Designing a minibinder against TraO

Target, the conjugative transposon protein TraO: MKKYLFVAVALLALVGQANAQRYLPGMRGVELRGGFVDGVQKPVNYYLGVGLSTYTKNGNRWVFGAEYLNKQYEYKDLQIPKAQFTAEGGYYLKVLSDASKTFFLSLGGSALAGYETSRWGDKLLPDGATLRNKDSFIYGGAVTLELETYLSDKVVLLLNARERAVWGSSIGHFHLTFGAGIKFIIN

Starting binder, 69 residues: SDRLRRRLAGHTEEARRRIEAGGEPPAHVAFHTIVDLTIDASPAYRNDGDPDAIPLLIEATAEVLRLAQ

Here is the predicted structure of the unmutated complex.
């Protein structure tokens, strides 16, 4: 446990000496993200996402993207996979940065809309019950805390934590995700 | 700086109380608490130029993560 705390502190303390063109208004990035849903569990619940960032003044940015989330729902010792496909649109505020402009901490708010489905169709379960698979429209929002680490002027590592609040879902309204990603600045 | 330290400590103590009381997943308490810490530290850093804002945020965040394990 203390090793992970030391690594986190060391990474923050290694705030780079590089001075480079970063977070300028009009810059755009393409990002890939992935991680865990509601902690590291068995079975593993995960998400994968892609997005576009468009930076505005003060290091803030618009983020638009799509996300796939997979979470197992337990029913009488069975694991029933549920998938959510969402589109995202949001705004992220830069709240902190280091002096060398290598690390940027942002707090973002997003709207989400999409649908939820299951691989399970209408089936007779072992106990005689019938499970119906039904696609449903889902909608909601998310709050994201994201750390950007610039490896270069064009390549950015991401660490994020996000709470999703989604309605219309069969797997609960709130899900906490933790993940990592990479962003490539394209202009 | 002493005002910021007290505010962040308040959030950490509230997080401890919520985790010890049970009924909420510790990870949820940690996430919400870290958001609160960030919201409080950001103005001290951006507006007031407090040189302690980032170190205090890091310290408080580490404590919250320890509480949630």
């Amino acid at each position: 446990m203390k090793k992970y705390l030391f690594v986190a502190v060391a990474l923050l303390a290694l705030v780079g000496q590089a001075n480079a063109q970063r977070y300028l208004p009009g810059m755009r990035g393409v990002e890939l993200r992935g991680g865990f849903v509601d902690g590291v569990q068995k079975p593993v619940n995960y998400y994968l996402g892609v997005g576009l960032s468009t930076y505005t003044k003060n290091g803030n940015r618009w983020v638009f993207g799509a996300e796939y989330l997979n979470k197992q729902y337990e029913y009488k010792d069975l694991q029933i996979p549920k998938a959510q496909f969402t589109a995202e649109g949001g705004y992220y505020l830069k709240v902190l940065s280091d002096a060398s402009k290598t690390f940027f901490l942002s707090l973002g708010g997003s709207a989400l809309a999409g649908y939820e489905t299951s691989r399970w169709g209408d089936k007779l379960l072992p106990d005689g019950a019938t499970l119906r698979n039904k696609d449903s429209f889902i909608y909601g929002g998310a709050v994201t805390l994201e750390l950007e680490t610039y490896l270069s002027d064009k390549v950015v590592l991401l660490l994020n934590a996000r709470e999703r609040a989604v309605w219309g879902s069969s797997i609960g309204h709130f899900h906490l995700t933790f993940g990592a990603g990479i962003k490539f600045i394209i202009n | 700086s002493d005002r910021l330290r007290r505010r962040l400590a308040g959030h950490t103590e509230e997080a401890r109380r919520r985790i010890e009381a049970g009924g909420e997943p510790p990870a949820h308490v940690a996430f919400h608490t870290i958001v609160d810490l960030t919201i409080d530290a950001s103005p001290a850093y951006r507006n007031d130029g407090d040189p302690d804002a980032i170190p205090l945020l890091i310290e408080a965040t580490a404590e919250v993560l320890r509480l949630a394990q």

The site is a largely hydrophobic stretch of target strands, which the binder meets mainly with helix 2. Near the start of that helix, binder H28 and H32 hydrogen bond to target E163, with binder F31 resting alongside. Further on, binder I34, V35, T38 and I39 cover target V95, L107 and L145, while binder S42, Y45 and R46 reach the target segment from K94 to S97. All structures and binding outcomes here are computed predictions, not measurements.

Each trial makes one or more swaps in the reference, the best design so far, which is initially the starting binder.

Trial 1. If you try F31L in the binder, what outcome for binding do you anticipate? Prediction: A decline. Binder F31 lies against target V143, A161, R162, E163 and L176. With leucine, the binder has no reliable placement, perhaps because the smaller side chain cannot cover what the flat ring does. F31 stays.

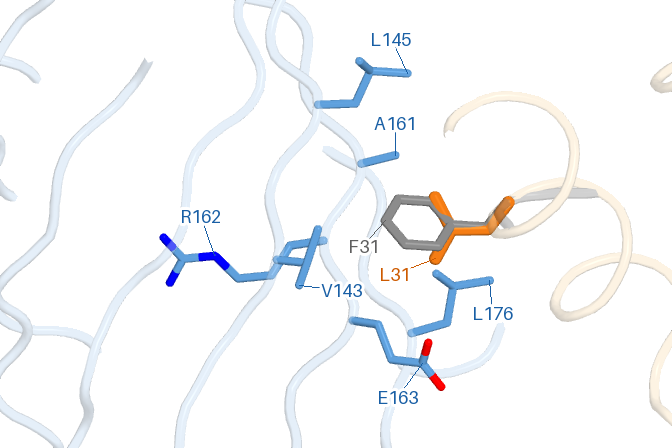
F31L overlaid on the earlier pose, with the old side chain gray, the new one orange, and target V143, L145, A161, R162, E163 and L176 blue. Dashes in these pictures mark polar contacts in a single prediction; the text counts only contacts that most of the models share.

Trial 2. Would you expect F31E to make this a better or a worse binder? Prediction: A worse binder. The ring gives way to a carboxylate, and no convincing pose emerges. A negative charge probably sits poorly among hydrophobic side chains and beside target E163. The reference is unchanged.

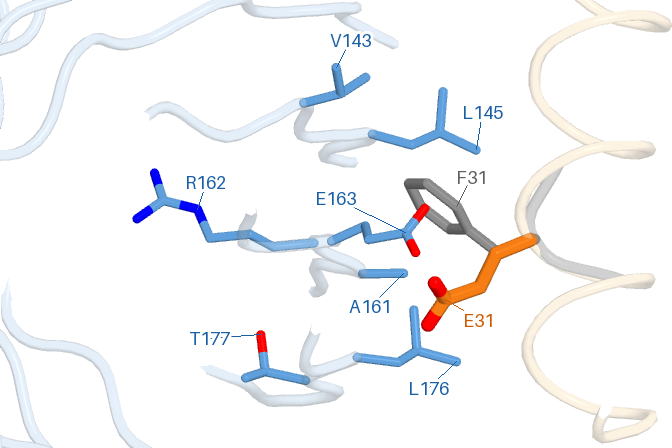
F31E overlaid on the earlier pose, with target residues including V143, A161, E163 and L176.

Trial 3. What happens to predicted affinity when T38V is introduced? Prediction: Affinity rises. In helix 2, threonine touches target V95 and L145, whereas valine touches V95 and L105. Trading a hydroxyl for a methyl plausibly suits this greasy patch without adding much bulk. Elsewhere, binder H28 gains contact with target F174, and binder L57 leaves target L96. T38V joins the reference.

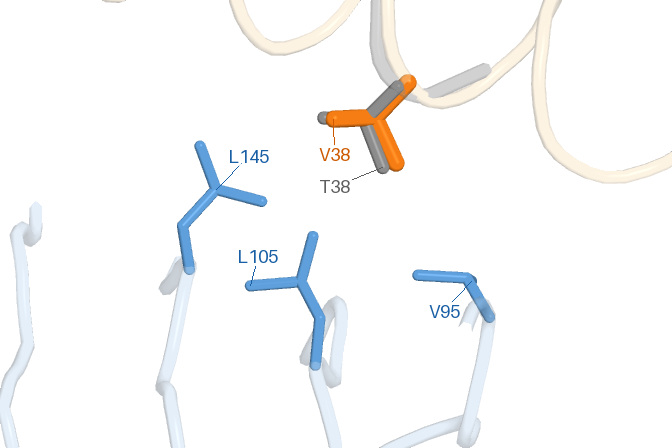
T38V with target V95, L105 and L145.

Trial 4. If you try E24L, what do you anticipate for binding? Prediction: An improvement. Neither glutamate nor leucine at this binder loop position keeps a lasting contact with the target, so the contacts do not explain the gain. E24L is carried forward.

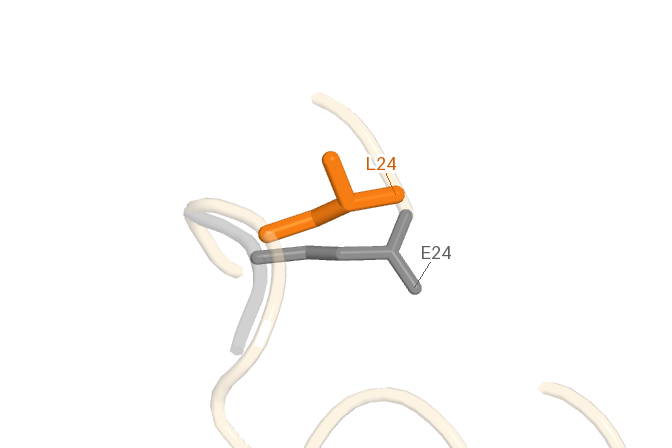
E24L, with no target residue near enough to draw.

Trial 5. Do you expect A27L to give a better or a worse binder? Prediction: Neither; it stays comparable. Early in helix 2, alanine and leucine both only graze target L176, so the extra bulk appears to add little. The pose shifts, and binder Y45 loses its contact with target L96 and its hydrogen bond to the target S97 backbone. The reference keeps A27.

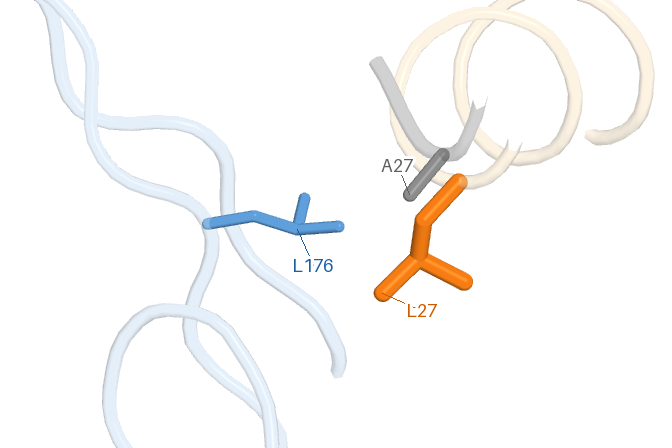
A27L with target L176.

Trial 6. How does predicted affinity respond to H28W/I54V? Prediction: Affinity falls sharply. In the reference, binder H28 hydrogen bonds to target E163 and leans on target F174, H175 and L176, while binder I54, in helix 3, touches target L96. The variant cannot be placed with confidence. Tryptophan may be too bulky to preserve histidine's bond, but the two swaps cannot be judged separately. Both are dropped.

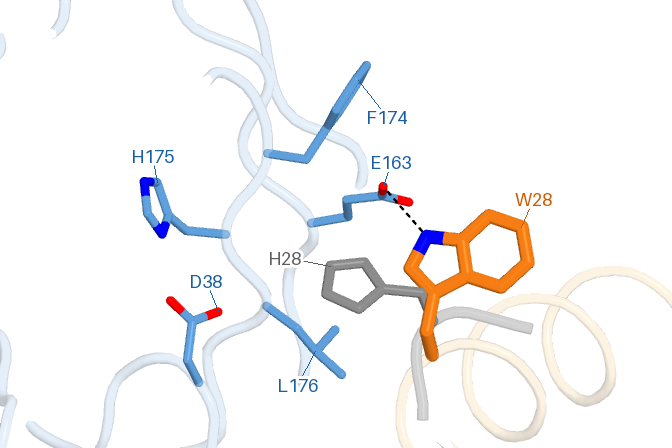
H28W with target D38, E163, F174, H175 and L176.

Trial 7. If you try F31L again, now alongside E24L/T38V, what do you anticipate? Prediction: A large decline. Binder F31 here reaches target L145 as well as its original partners, and leucine again leaves the pose uncertain. The earlier gains apparently cannot make up for the ring, and F31 stays.

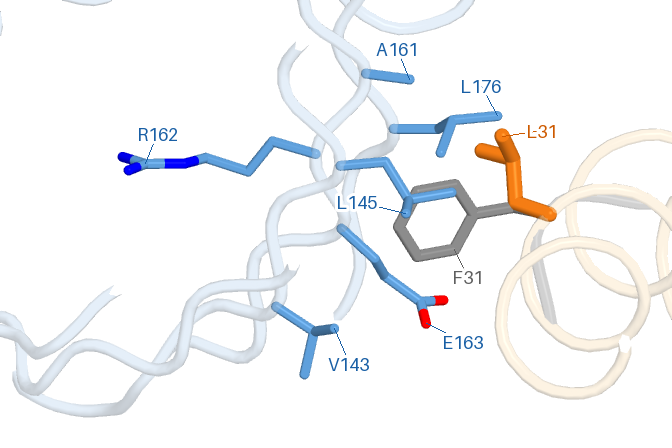
F31L overlaid on the earlier pose, with target V143, L145, A161, R162, E163 and L176.

Trial 8. Would you predict a better or a worse binder from F31M? Prediction: A far worse binder. Methionine is hydrophobic and flexible, yet it yields no dependable pose. This suggests that the surface around target V143, A161 and L176 favors the ring's shape as well as its greasiness. The swap is discarded.

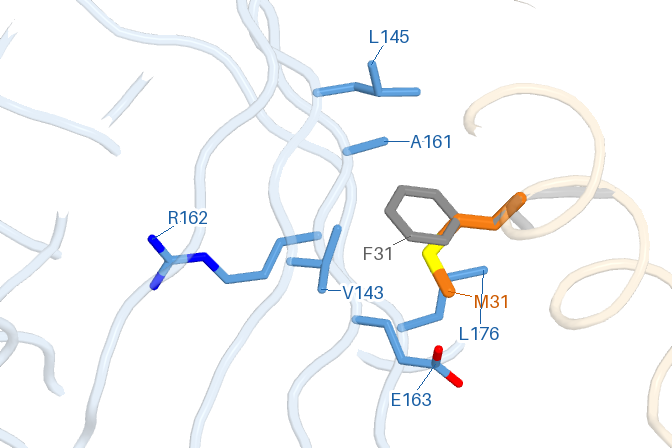
F31M overlaid on the earlier pose, with target V143, L145, A161, R162, E163 and L176.

Trial 9. What happens to predicted affinity with D40E/P43L? Prediction: Affinity rises. Neither original helix 2 residue holds a steady target contact, and nor does the new E40. Binder L43 reaches target L14, while binder Y45 loses its hydrogen bond to the target S97 backbone. The new hydrophobic contact may help, as may the greater helix propensity of both replacements, but neither swap can take the credit alone. Both enter the reference.

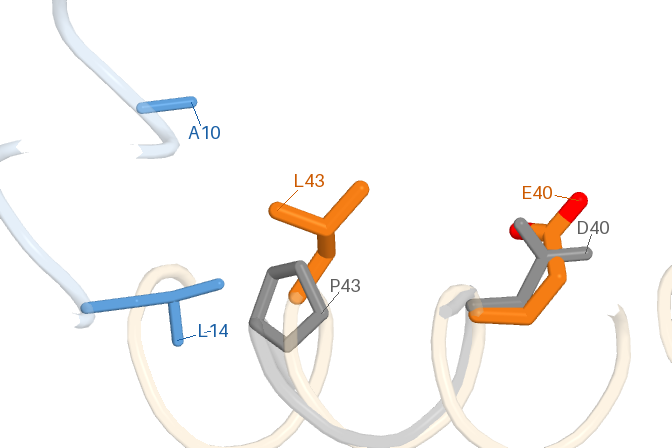
D40E/P43L with target A10 and L14, the old binder overlaid on the new pose.

Trial 10. If you try F31K, what outcome do you anticipate? Prediction: A large decline. No trustworthy pose is found. Lysine removes the ring and would bring a charge toward target V143, L145 and L176, a cost that nearby target E163 seemingly cannot offset. The reference stands.

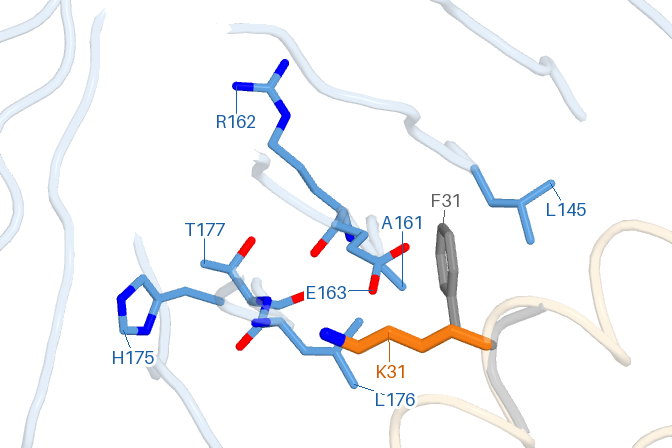
F31K overlaid on the earlier pose, with target residues including L145, A161, E163 and L176.

Trial 11. Should we expect F31V/H32Y to make a better or a worse binder? Prediction: A far worse binder. The pair replaces both binder F31 and binder H32, which touches and hydrogen bonds to target E163, and the binder's placement becomes uncertain. Losing F31 could be enough, given the earlier trials, so the effect of H32Y is unknown. Neither is kept.

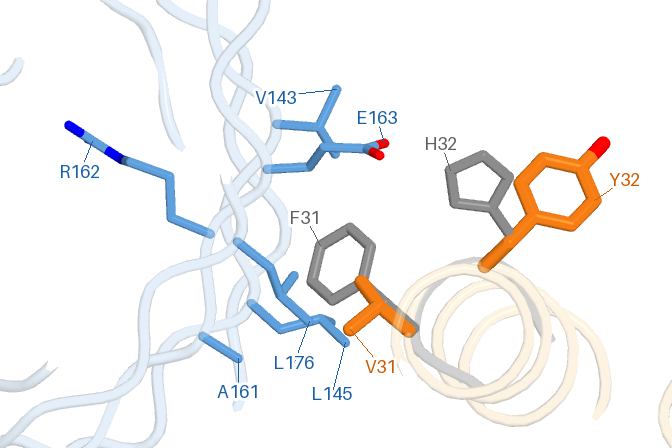
F31V/H32Y overlaid on the earlier pose, with target V143, L145, A161, R162, E163 and L176.

Trial 12. What does A27V/A41L do to predicted affinity? Prediction: Affinity falls sharply. These helix 2 alanines only brush target L176 and L96, respectively, and their replacements sit against those same residues. The added contact does not explain the loss, and neither swap can be singled out. Both alanines stay.

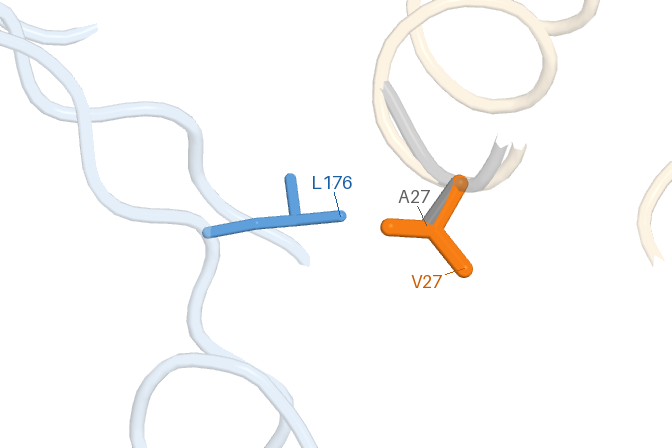
A27V with target L176, the old binder overlaid on the new pose.

Trial 13. If you try Y45R, what do you anticipate for binding? Prediction: An improvement. Late in helix 2, arginine rests on target L96 just as tyrosine does, presumably using the hydrocarbon part of its side chain. With no new partner, the contacts leave the gain unexplained. Y45R joins the reference.

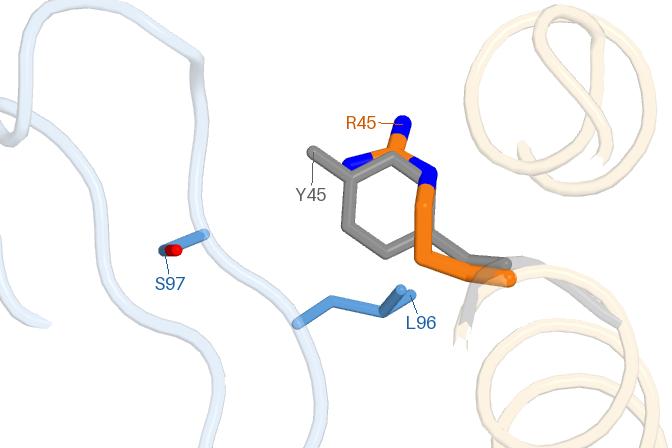
Y45R with target L96 and S97, the old binder overlaid on the new pose.

Trial 14. Would you expect S42A to give a better or a worse binder? Prediction: Neither; it stays comparable. Binder S42, in helix 2, touches target V95 and hydrogen bonds to its backbone. Alanine gives up that bond but touches both target V95 and L96, while binder V38 loses contact with V95. These changes may roughly cancel. The reference keeps S42.

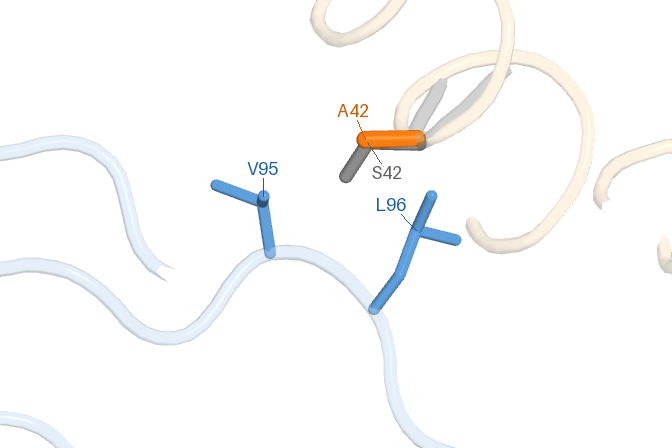
S42A with target V95 and L96.

Trial 15. What happens to predicted affinity when V38F is introduced? Prediction: Affinity falls steeply. Binder V38 nestles among target V95, L105 and L145. With phenylalanine the binder adopts a different pose, and the ring meets target E163 and L176 instead, probably because it is too large for the original spot. V38 stays.

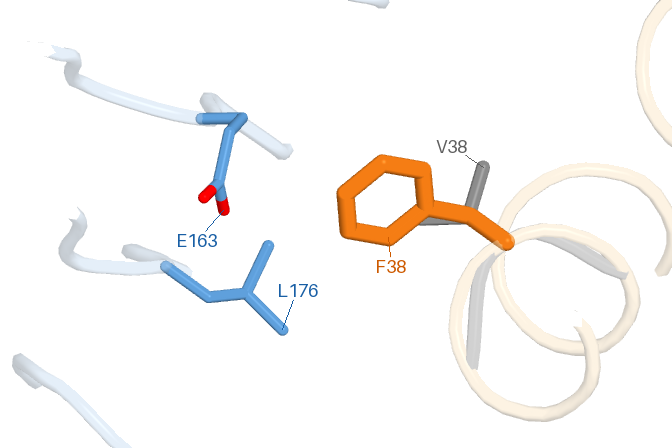
V38F with target E163 and L176, the old binder overlaid on the new pose.

Trial 16. If you try T61Y, what outcome do you anticipate? Prediction: A large decline. Binder T61, in helix 3, has no consistent target partner, yet tyrosine leaves the binder without a reliable pose. The contacts offer no reason, though a large ring might disturb the binder's own packing. The swap is dropped.

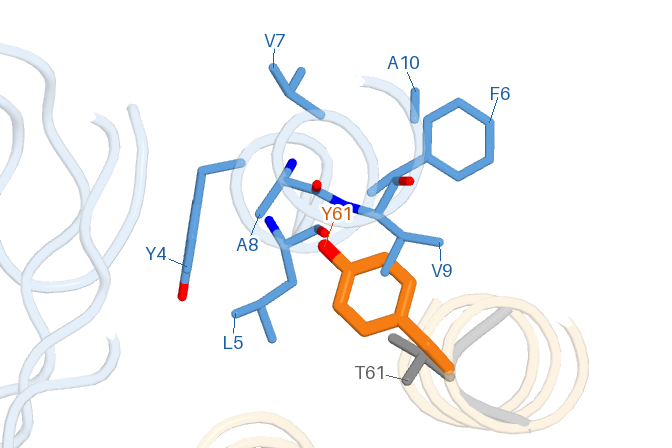
T61Y overlaid on the earlier pose, with target residues Y4 through A10.

Trial 17. Do you predict a better or a worse binder from S42F/I58S? Prediction: A worse binder. Binder F42 still touches target V95 but lacks serine's hydrogen bond, and binder position 58, in helix 3, makes no steady target contact either way. Since S42A loses that bond at no clear cost, ring bulk or weaker packing within the binder seems a likelier cause, though the swaps are not separated. Neither is kept.

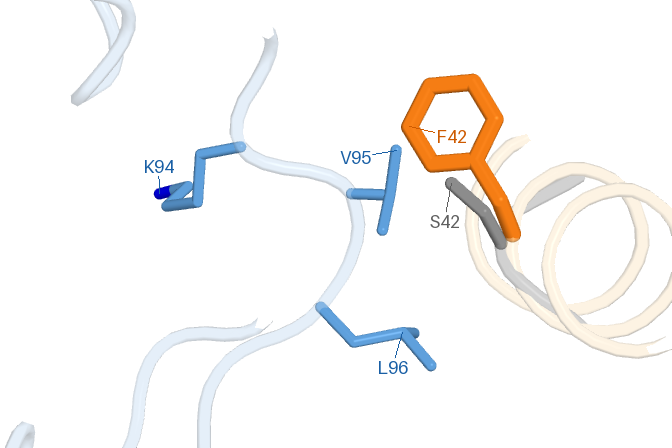
S42F with target K94, V95 and L96.

The best design overall carries E24L/T38V/D40E/P43L/Y45R. It is predicted to bind far better than the start, and its interface is modelled with confidence.

Final binder: SDRLRRRLAGHTEEARRRIEAGGLPPAHVAFHTIVDLVIEASLARRNDGDPDAIPLLIEATAEVLRLAQ

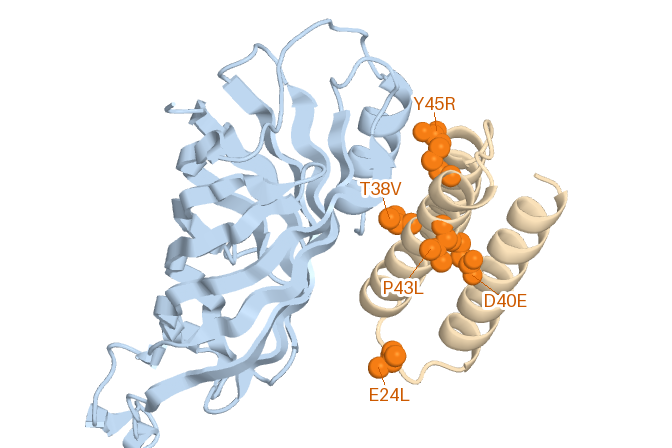
The final complex, with the target pale blue, the binder pale orange and side chains that differ from the start as orange spheres.

For TraO, the predictions favor a helix that lays closely fitting hydrophobic side chains across the strands. The clearest preference is for phenylalanine at binder position 31, against target V143, L145, A161, R162, E163 and L176. Beside it, binder H28 and H32 hydrogen bond to target E163, although neither is tested alone. Binder V35 and I39 cover target L107, and binder position 38 favors compact, nonpolar valine over threonine or phenylalanine.

Further along the binder, position 42 accepts small serine or alanine at target V95, and position 45 favors arginine over tyrosine at target L96. E24L and D40E/P43L are also favored, though none of those positions is among the final interface contacts. The predictions argue against aliphatic or charged replacements for binder F31, against large rings at binder positions 38 and 61, and against enlarging binder A27 and A41 together, even though that adds contact.